# Substitutions in a nanobody against a Lactobacillus helix-turn-helix protein

The target is a helix-turn-helix domain-containing protein from Lactobacillus.

Target sequence, possibly one domain of the protein: MIYGDINYLFLDHMYKHFILPLIMYDKKHNSHLVQTLSMFFSNNFSYTQTSKLLFIHINTLRARLKKIEELINVDFKNTDSLMNLYIAMRAFQSEKLINKN

Starting nanobody, numbered sequentially along the chain: QVQLVESGGGSVQAGGSLRLSCAASGSISSIKMLGWFRQAPGKEREGVAALDVKDGKTYYADSVKGRFTVSLDNAKNTVYLQMNSLKPEDTALYYCAARVRYRDSDYRPRDKIYWGQGTQVTVSA

Here is the predicted structure of the unmutated complex.
């Protein structure tokens, strides 16, 4: 069994379940949920830091993060859920960078 | 209304430095946040550095912390971005941004972001 093939299938599953719905929502509603999630993860899950760097009010950030939780059925207070979503986002970003460069 | 004019972009070698400037004019007393975003080809525009005008606190994306410094000259209404230890990954179109708070016809607070035209920064390996 080739571990690379198993990991690719797992990461593809995580992308389709966690990231793709956000991409589709953003396209349909002209919104920025994927960007918001990416910034949130890149800034150590800091609500203050993320809201400042996105130039939005913290209440807007909270609303966007709540919408993300609803769309992909995750709870940011649950450590396992947060870690799975973080892995999915990092895999998405790494594949995008590798394929584009 | 607020107008933002960037300058200072250019090409440098990796490890080099650049200083971007953004002159703000118009209804500048309403500005709550000043800062910089960047957009690399094929990527979404991302926040890089921000300065809260009220308390002077600064915020940086983790990718630029320790290398970039945002500052404000109140006398000139100019925000700066000092970029040190530049990497090829910093290559992007850099935009100055201002968040303005206002009250709509219902007197509820609202925000609007004003953008500059952008200035290109290119960092070669």
């Amino acid at each position: 069994m080739i571990y690379g093939d198993i990991n690719y299938l797992f990461l593809d599953h995580m992308y389709k379940h966690f990231i793709l719905p956000l991409i589709m929502y953003d396209k349909k509603h002209n919104s920025h949920l994927v960007q918001t999630l990416s910034m949130f993860f890149s800034n150590n899950f800091s609500y203050t830091q993320t809201s400042k760097l996105l130039f939005i009010h913290i209440n807007t950030l909270r609303a966007r993060l709540k919408k993300i939780e609803e769309l992909i059925n995750v709870d940011f207070k649950n450590t396992d859920s947060l870690m799975n979503l973080y892995i999915a986002m990092r895999a998405f970003q790494s594949e995008k960078l590798i394929n584009k460069n | 209304q607020v107008q933002l004019v960037e300058s200072g972009g250019g090409s440098v070698q990796a490890g080099g430095s650049l200083r971007l400037s953004c002159a703000a004019s118009g209804s500048i007393s309403s500005i709550k946040m000043l800062g910089w975003f960047r957009q690399a080809p094929g990527k979404e525009r991302e926040g890089v550095a921000a300065l809260d005008v009220k308390d002077g606190k600064t915020y940086y994306a983790d990718s630029v912390k320790g290398r970039f410094t945002v500052s404000l000259d109140n006398a000139k209404n100019t925000v700066y971005l000092q970029m040190n230890s530049l990497k090829p990954e910093d290559t992007a179109l850099y935009y100055c941004a201002a968040r303005v708070r206002y009250r709509d016809s219902d007197y509820r607070p609202r925000d609007k972001i004003y953008w500059g035209q952008g200035t290109q920064v290119t960092v070669s390996a």

All structures and outcomes here are computed, and none comes from an experiment.

## Variant 1

Q: How does the starting nanobody respond to L34→W/Y59→S, in CDR1 and CDR2?

A: It ranks far worse, with no reliable predicted placement on the target. In the start, which remains the working design, L34 only grazes target F55 and Y59 lies against target K52. Serine may give up useful contact with the lysine's long hydrocarbon stem, or tryptophan may crowd its surroundings.

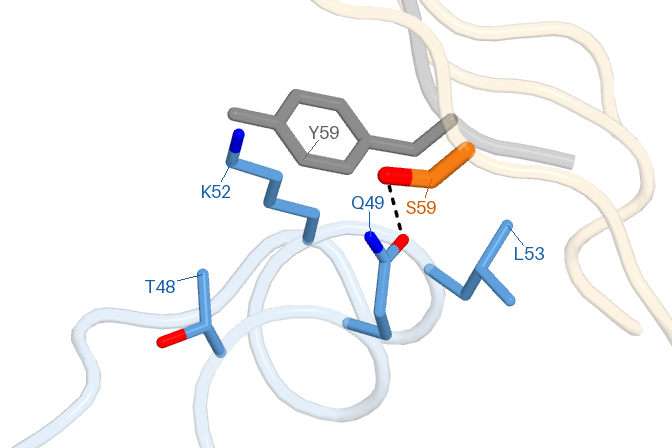
Y59→S near target Q49, K52 and L53, with the old side chain gray, the new one orange and target residues blue. Only one of the repeated predictions is pictured each time, with dashes for its possible hydrogen bonds; the description keeps to bonds found in a majority of the models.

## Variant 2

Q: What follows from R99→P/I113→F, both in CDR3?

A: The variant ranks far worse and has no dependable pose. Both original residues rest against target F55. Proline restricts the backbone and phenylalanine is bulkier than isoleucine, so either could disturb how the loop fits around that ring.

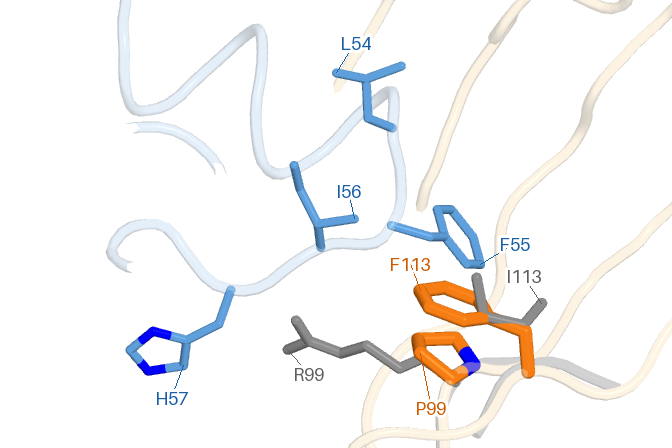
R99→P/I113→F laid onto the earlier pose, with target L54, F55, I56 and H57.

## Variant 3

Q: How does Y59→K/R99→K, in CDR2 and CDR3, compare with the working design?

A: It ranks far worse, and its position on the target is uncertain. Replacing Y59 with lysine may put a positive charge beside target K52. At 99, lysine keeps the charge but lacks arginine's flat end group, which may matter against target F55.

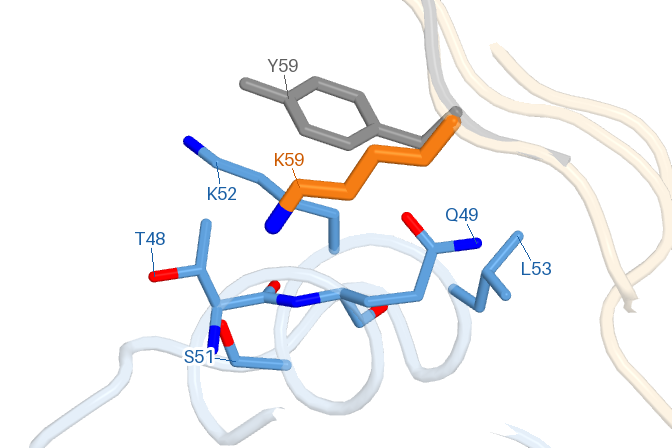
Y59→K laid onto the earlier pose, with target Q49, S51, K52 and L53.

## Variant 4

Q: What is the effect of M33→F/Y59→D, in CDR1 and CDR2?

A: The ranking is far worse, with no convincing complex. Flexible M33 touches target K52 and F55, and a rigid ring may fit there less easily. Aspartate at 59 could in principle attract K52, but it offers little of tyrosine's broad surface.

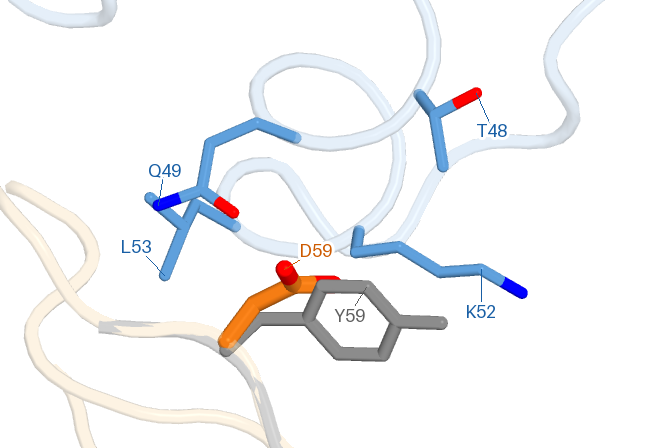
Y59→D laid onto the earlier pose, with target T48, Q49, K52 and L53.

## Variant 5

Q: What happens with L34→M/D52→E, in CDR1 and CDR2?

A: This variant ranks better and becomes the working design. M34 grazes target F55 just as leucine does, while the nanobody's E52 keeps the salt bridge to target K52. Framework residue E44 gains contact with target Q35.

Glutamate is a carbon longer than aspartate and may reach the lysine more comfortably. That is an inference, since the contacts at both substituted positions stay the same in kind and neither change is tested alone.

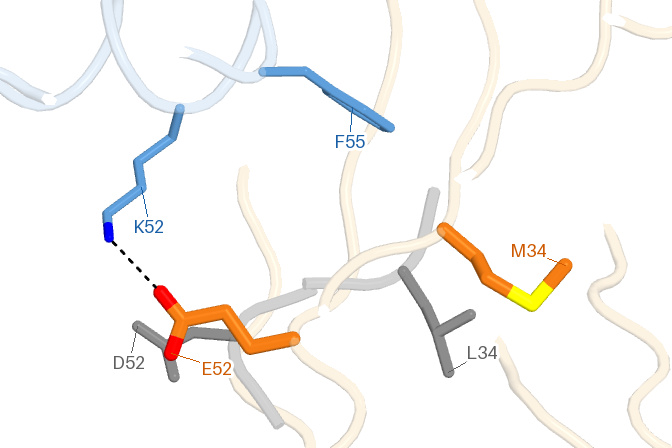
L34→M/D52→E with target K52 and F55.

## Variant 6

Q: Where does Y59→Q/I113→S, in CDR2 and CDR3, leave the design?

A: It ranks far worse, without a trustworthy pose. Glutamine removes the ring that lies against target K52, and serine removes the hydrophobic side chain that meets target F55. Lost nonpolar contact at either site could explain the drop.

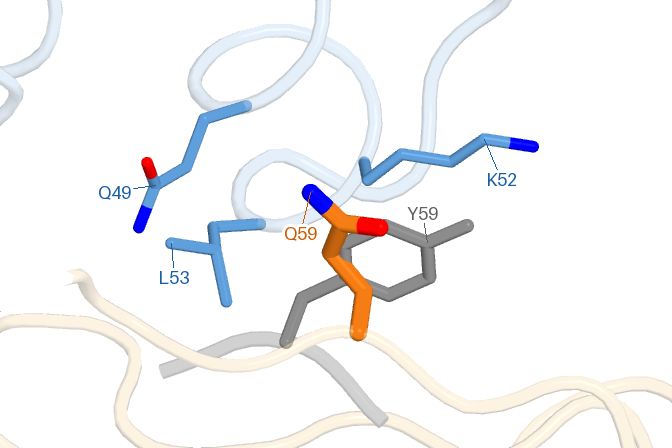
Y59→Q with target Q49, K52 and L53.

## Variant 7

Q: How does Y59→V/D111→E, in CDR2 and CDR3, fare?

A: Far worse is how it ranks, and the prediction cannot place it with confidence. Valine is hydrophobic but may be too short to replace Y59 against target K52. In the working design D111 hydrogen-bonds to target H57, and a longer acid could upset that geometry.

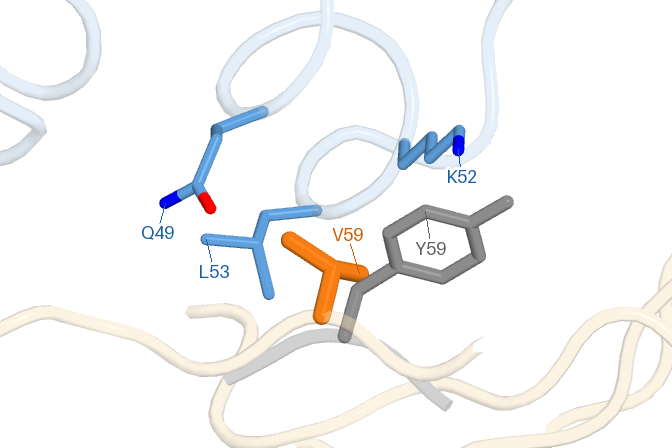
Y59→V with target Q49, K52 and L53.

## Variant 8

Q: What comes of E52→L/A98→G, in CDR2 and CDR3?

A: The result ranks far worse and lacks a reliable pose. Uncharged leucine cannot form the salt bridge that the nanobody's E52 makes with target K52, which is a plausible cause. A98 has only slight contact with target F55, but glycine could also loosen the base of CDR3.

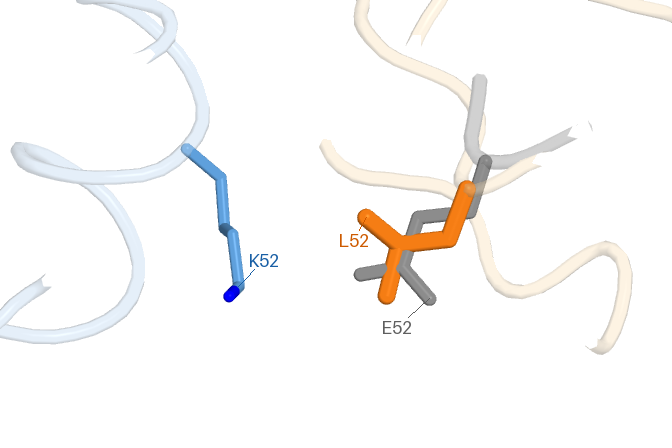
E52→L with target K52.

## Variant 9

Q: How does the ranking respond to M34→L/R99→T, in CDR1 and CDR3?

A: The variant ranks worse, though it still has a modelled pose. The restored L34 skims target F55, as methionine does. R99 in the working design both contacts F55 and hydrogen-bonds to target H57, whereas T99 keeps only the F55 contact. The lost bond may contribute, but so may the return to leucine, and M34 and R99 both stay for now.

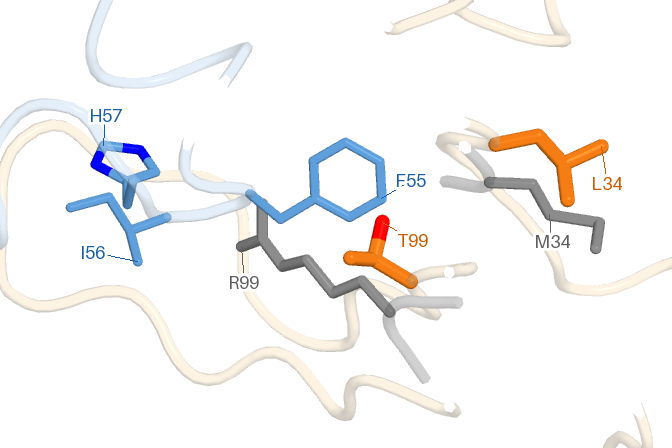
M34→L/R99→T with target F55, I56 and H57.

## Variant 10

Q: What does A98→P/R99→L do at these neighboring CDR3 positions?

A: It ranks far worse, leaving no credible placement. Leucine might seem a natural partner for target F55, but its shape differs from that of R99 and it cannot hydrogen-bond to target H57. Proline at 98, a position that only brushes F55, removes a backbone hydrogen-bond donor and may distort the start of the loop.

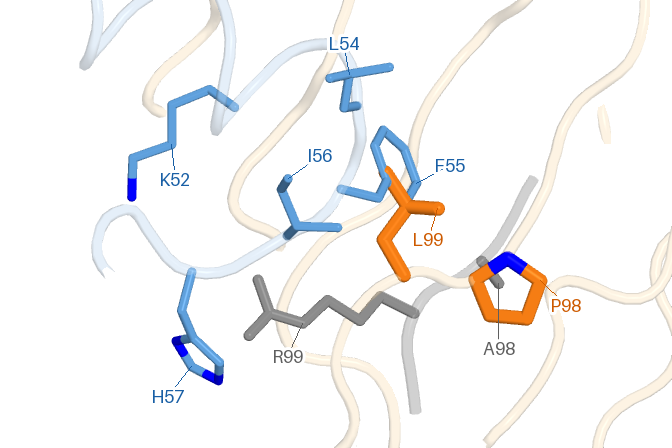
A98→P/R99→L laid onto the earlier pose, with target L54, F55, I56 and H57.

## Variant 11

Q: What is the outcome of Y59→R/A98→P, in CDR2 and CDR3?

A: The pair ranks far worse, and the predicted complex is unreliable. Arginine trades the ring of Y59 for a positive charge that could repel target K52. Proline again replaces A98 at the edge of target F55. Its presence in this variant and in variant 10 makes it suspect, without isolating its effect.

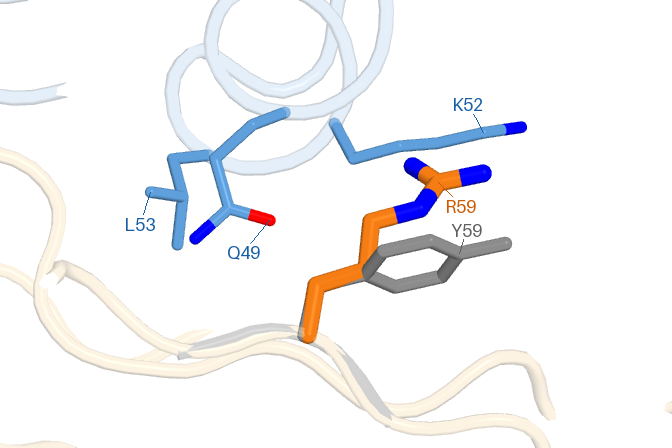
Y59→R laid onto the earlier pose, with target Q49, K52 and L53.

## Variant 12

Q: How does M33→F/R99→W, in CDR1 and CDR3, measure up?

A: It ranks far worse, with no well-supported pose. M33 and R99 both touch target F55 in the working design, and R99 also bonds to target H57. Aromatic rings can stack favorably, but these replacements may need more room than the space around F55 allows.

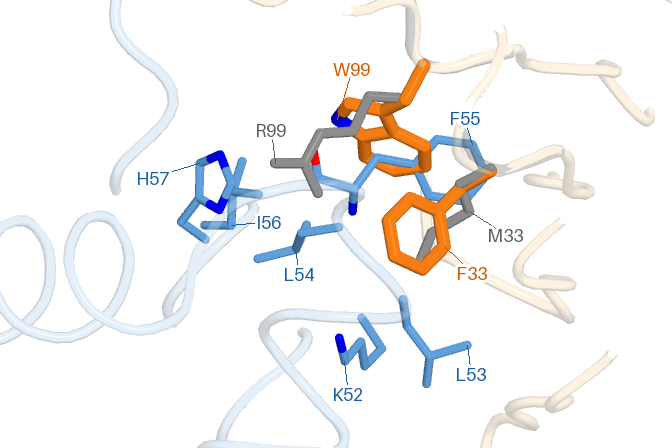
M33→F/R99→W laid onto the earlier pose, with target K52, F55, I56 and H57.

## Variant 13

Q: What results from A97→L/R99→F, both in CDR3?

A: The design ranks far worse and cannot be placed dependably. A97 already reaches target F55 with just a methyl group, so leucine may intrude on the space the ring occupies. Phenylalanine at 99 adds rigid bulk nearby and cannot keep arginine's hydrogen bond to target H57.

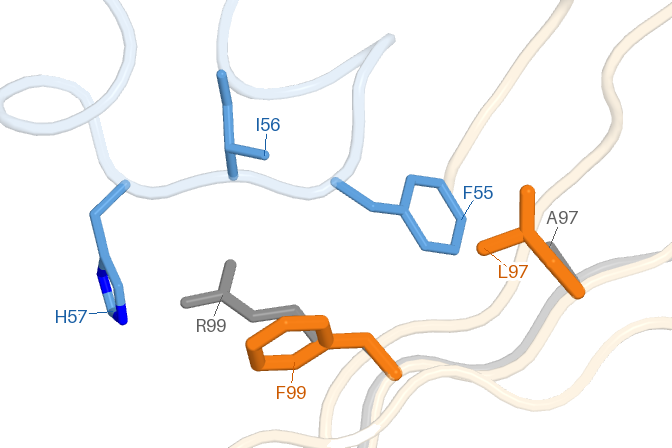
A97→L/R99→F laid onto the earlier pose, with target F55, I56 and H57.

## Variant 14

Q: How does M33→I/Y59→S, in CDR1 and CDR2, turn out?

A: This one ranks far worse, and its pose is in doubt. Isoleucine branches close to the backbone and may follow target F55 less well than unbranched M33. As in variant 1, serine removes the ring beside target K52, a shared loss that could underlie both results.

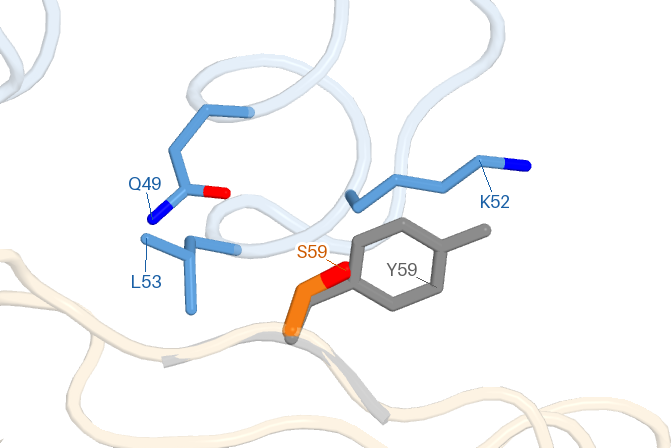
Y59→S laid onto the earlier pose, with target Q49, K52 and L53.

## Variant 15

Q: What is the effect of M33→R/R99→G, in CDR1 and CDR3?

A: It ranks better and takes over as the working design. Where M33 contacts target F55, R33 lies against both F55 and K52, although this brings its positive charge close to the lysine's. G99 only grazes F55 and gives up the hydrogen bond to target H57. Elsewhere, framework residue D62 gains a hydrogen bond to target Q49.

Glycine may free space for the long, flexible R33, and the nanobody's E52 may soften the repulsion. Neither substitution can be credited alone. The result does show that the bond from 99 to H57 is dispensable here, so its loss is an uncertain explanation for earlier declines.

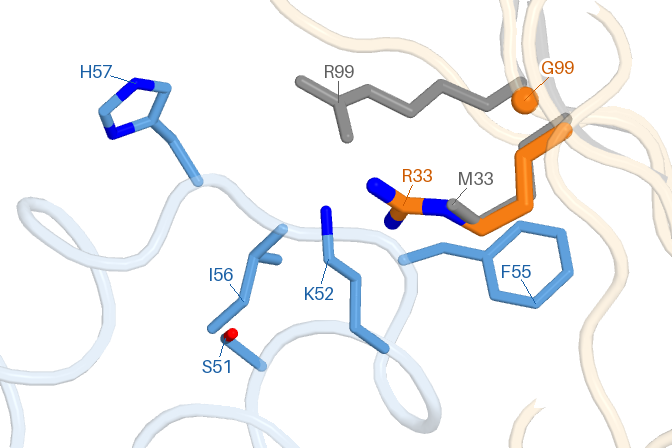
M33→R/R99→G with target K52, F55, I56 and H57.

## Variant 16

Q: Where does R33→Y/Y59→D, in CDR1 and CDR2, rank?

A: It ranks far worse, with no believable pose. On charge alone it looks attractive, because it removes a positive charge near target K52 and adds a negative one. However, R33 and Y59 both lie against that lysine, and R33 also meets target F55. Their shape may matter more than the charge balance.

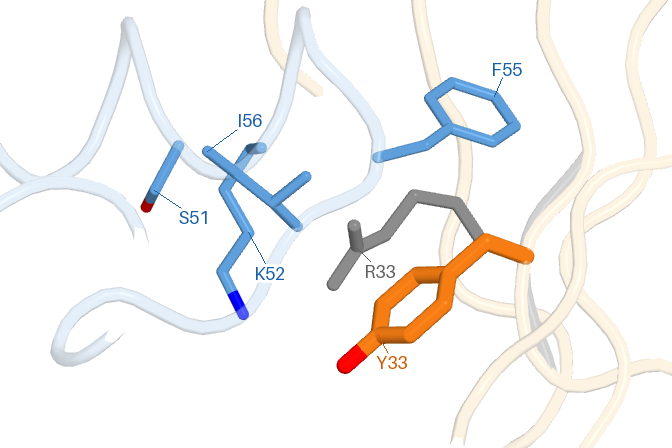
R33→Y laid onto the earlier pose, with target S51, K52, F55 and I56.

## Variant 17

Q: What happens with Y59→L/G99→E, in CDR2 and CDR3?

A: The ranking comes out far worse, and no placement is secure. Leucine keeps hydrophobic character but lacks the flat face that Y59 can offer target K52. Glutamate puts a charged side chain where G99 just skirts target F55, and it may be awkward to accommodate beside that nonpolar ring.

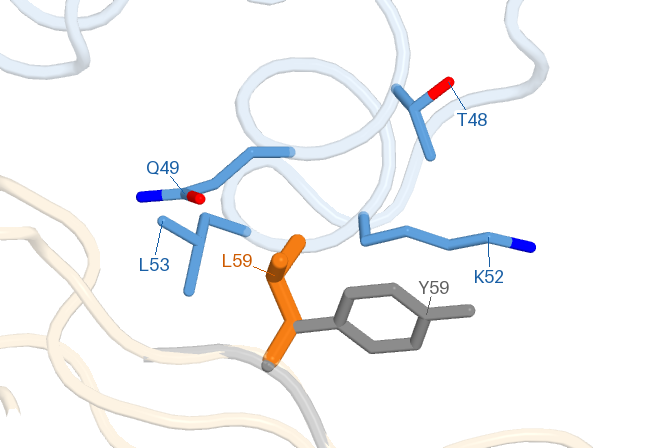
Y59→L laid onto the earlier pose, with target T48, Q49, K52 and L53.

## Variant 18

Q: How does Y59→W/A97→M, in CDR2 and CDR3, compare?

A: It ranks far worse and yields no reliable complex. Tryptophan preserves an aromatic face for target K52, though a larger one. Methionine, like leucine in variant 13, may overfill the spot where A97 meets target F55. With both changed, it remains unclear whether 59 could accept another ring.

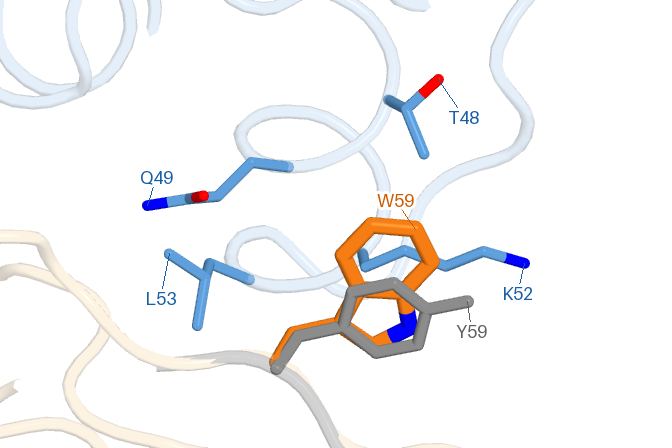
Y59→W laid onto the earlier pose, with target T48, Q49, K52 and L53.

## Variant 19

Q: What follows from G35→F/G99→L, in CDR1 and CDR3?

A: The variant ranks far worse, again without a dependable pose. Both glycines make only glancing contact with target F55. That need not mean there is a gap to fill, since the absence of side chains may be what leaves room for the target's ring.

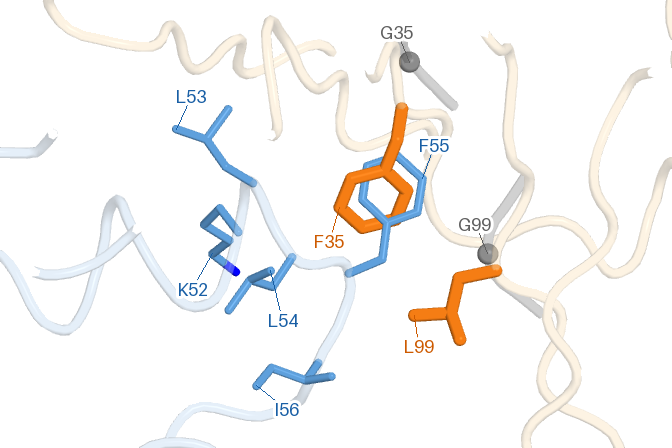
G35→F/G99→L laid onto the earlier pose, with target K52, L54, F55 and I56.

## The overall best design

Variant 15 is the best design, carrying M33→R/L34→M/D52→E/R99→G. It ranks far better than the start, although its predicted interface is only moderately confident and real binding is unknown.

Final sequence: QVQLVESGGGSVQAGGSLRLSCAASGSISSIKRMGWFRQAPGKEREGVAALEVKDGKTYYADSVKGRFTVSLDNAKNTVYLQMNSLKPEDTALYYCAAGVRYRDSDYRPRDKIYWGQGTQVTVSA

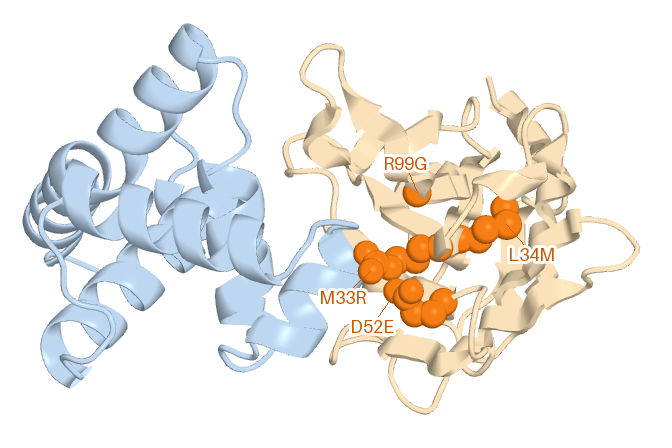
The whole final complex, with the target pale blue, the nanobody pale orange and the side chains that differ from the start as orange spheres.

## What this target wants from a binder

The predictions favor a close fit around target F55, a loop residue. The nanobody's R33, F37, A50, A97 and I113 supply that contact, with F37 also reaching target L54. The favored arrangement keeps hydrophobic side chains at 37 and 113, small residues at 35, 50 and 97, and long, flexible arginine at 33 together with glycine at 99.

At target K52, on a helix, the predictions favor an acid at nanobody position 52 for the salt bridge and tyrosine at 59 for contact along the side chain. Glutamate at 52 is preferred when paired with M34. Every variant that replaces Y59 ranks far worse, although each also carries another substitution.

The framework extends the modelled interface. E44 rests against target V34 and Q35, while R45 makes a backbone hydrogen bond with Q35. Y60 and D62 hydrogen-bond to target Q49, and D62 also to target N43. These positions are never varied, so their preferences are untested.

The predictions argue against rings at 33, added bulk at 35 or 97, large hydrophobic residues at 99, proline at 98 or 99, and the loss of Y59, I113 or the acid at 52. All of these warnings come from paired substitutions, so they are best read as patterns rather than proof about any single residue.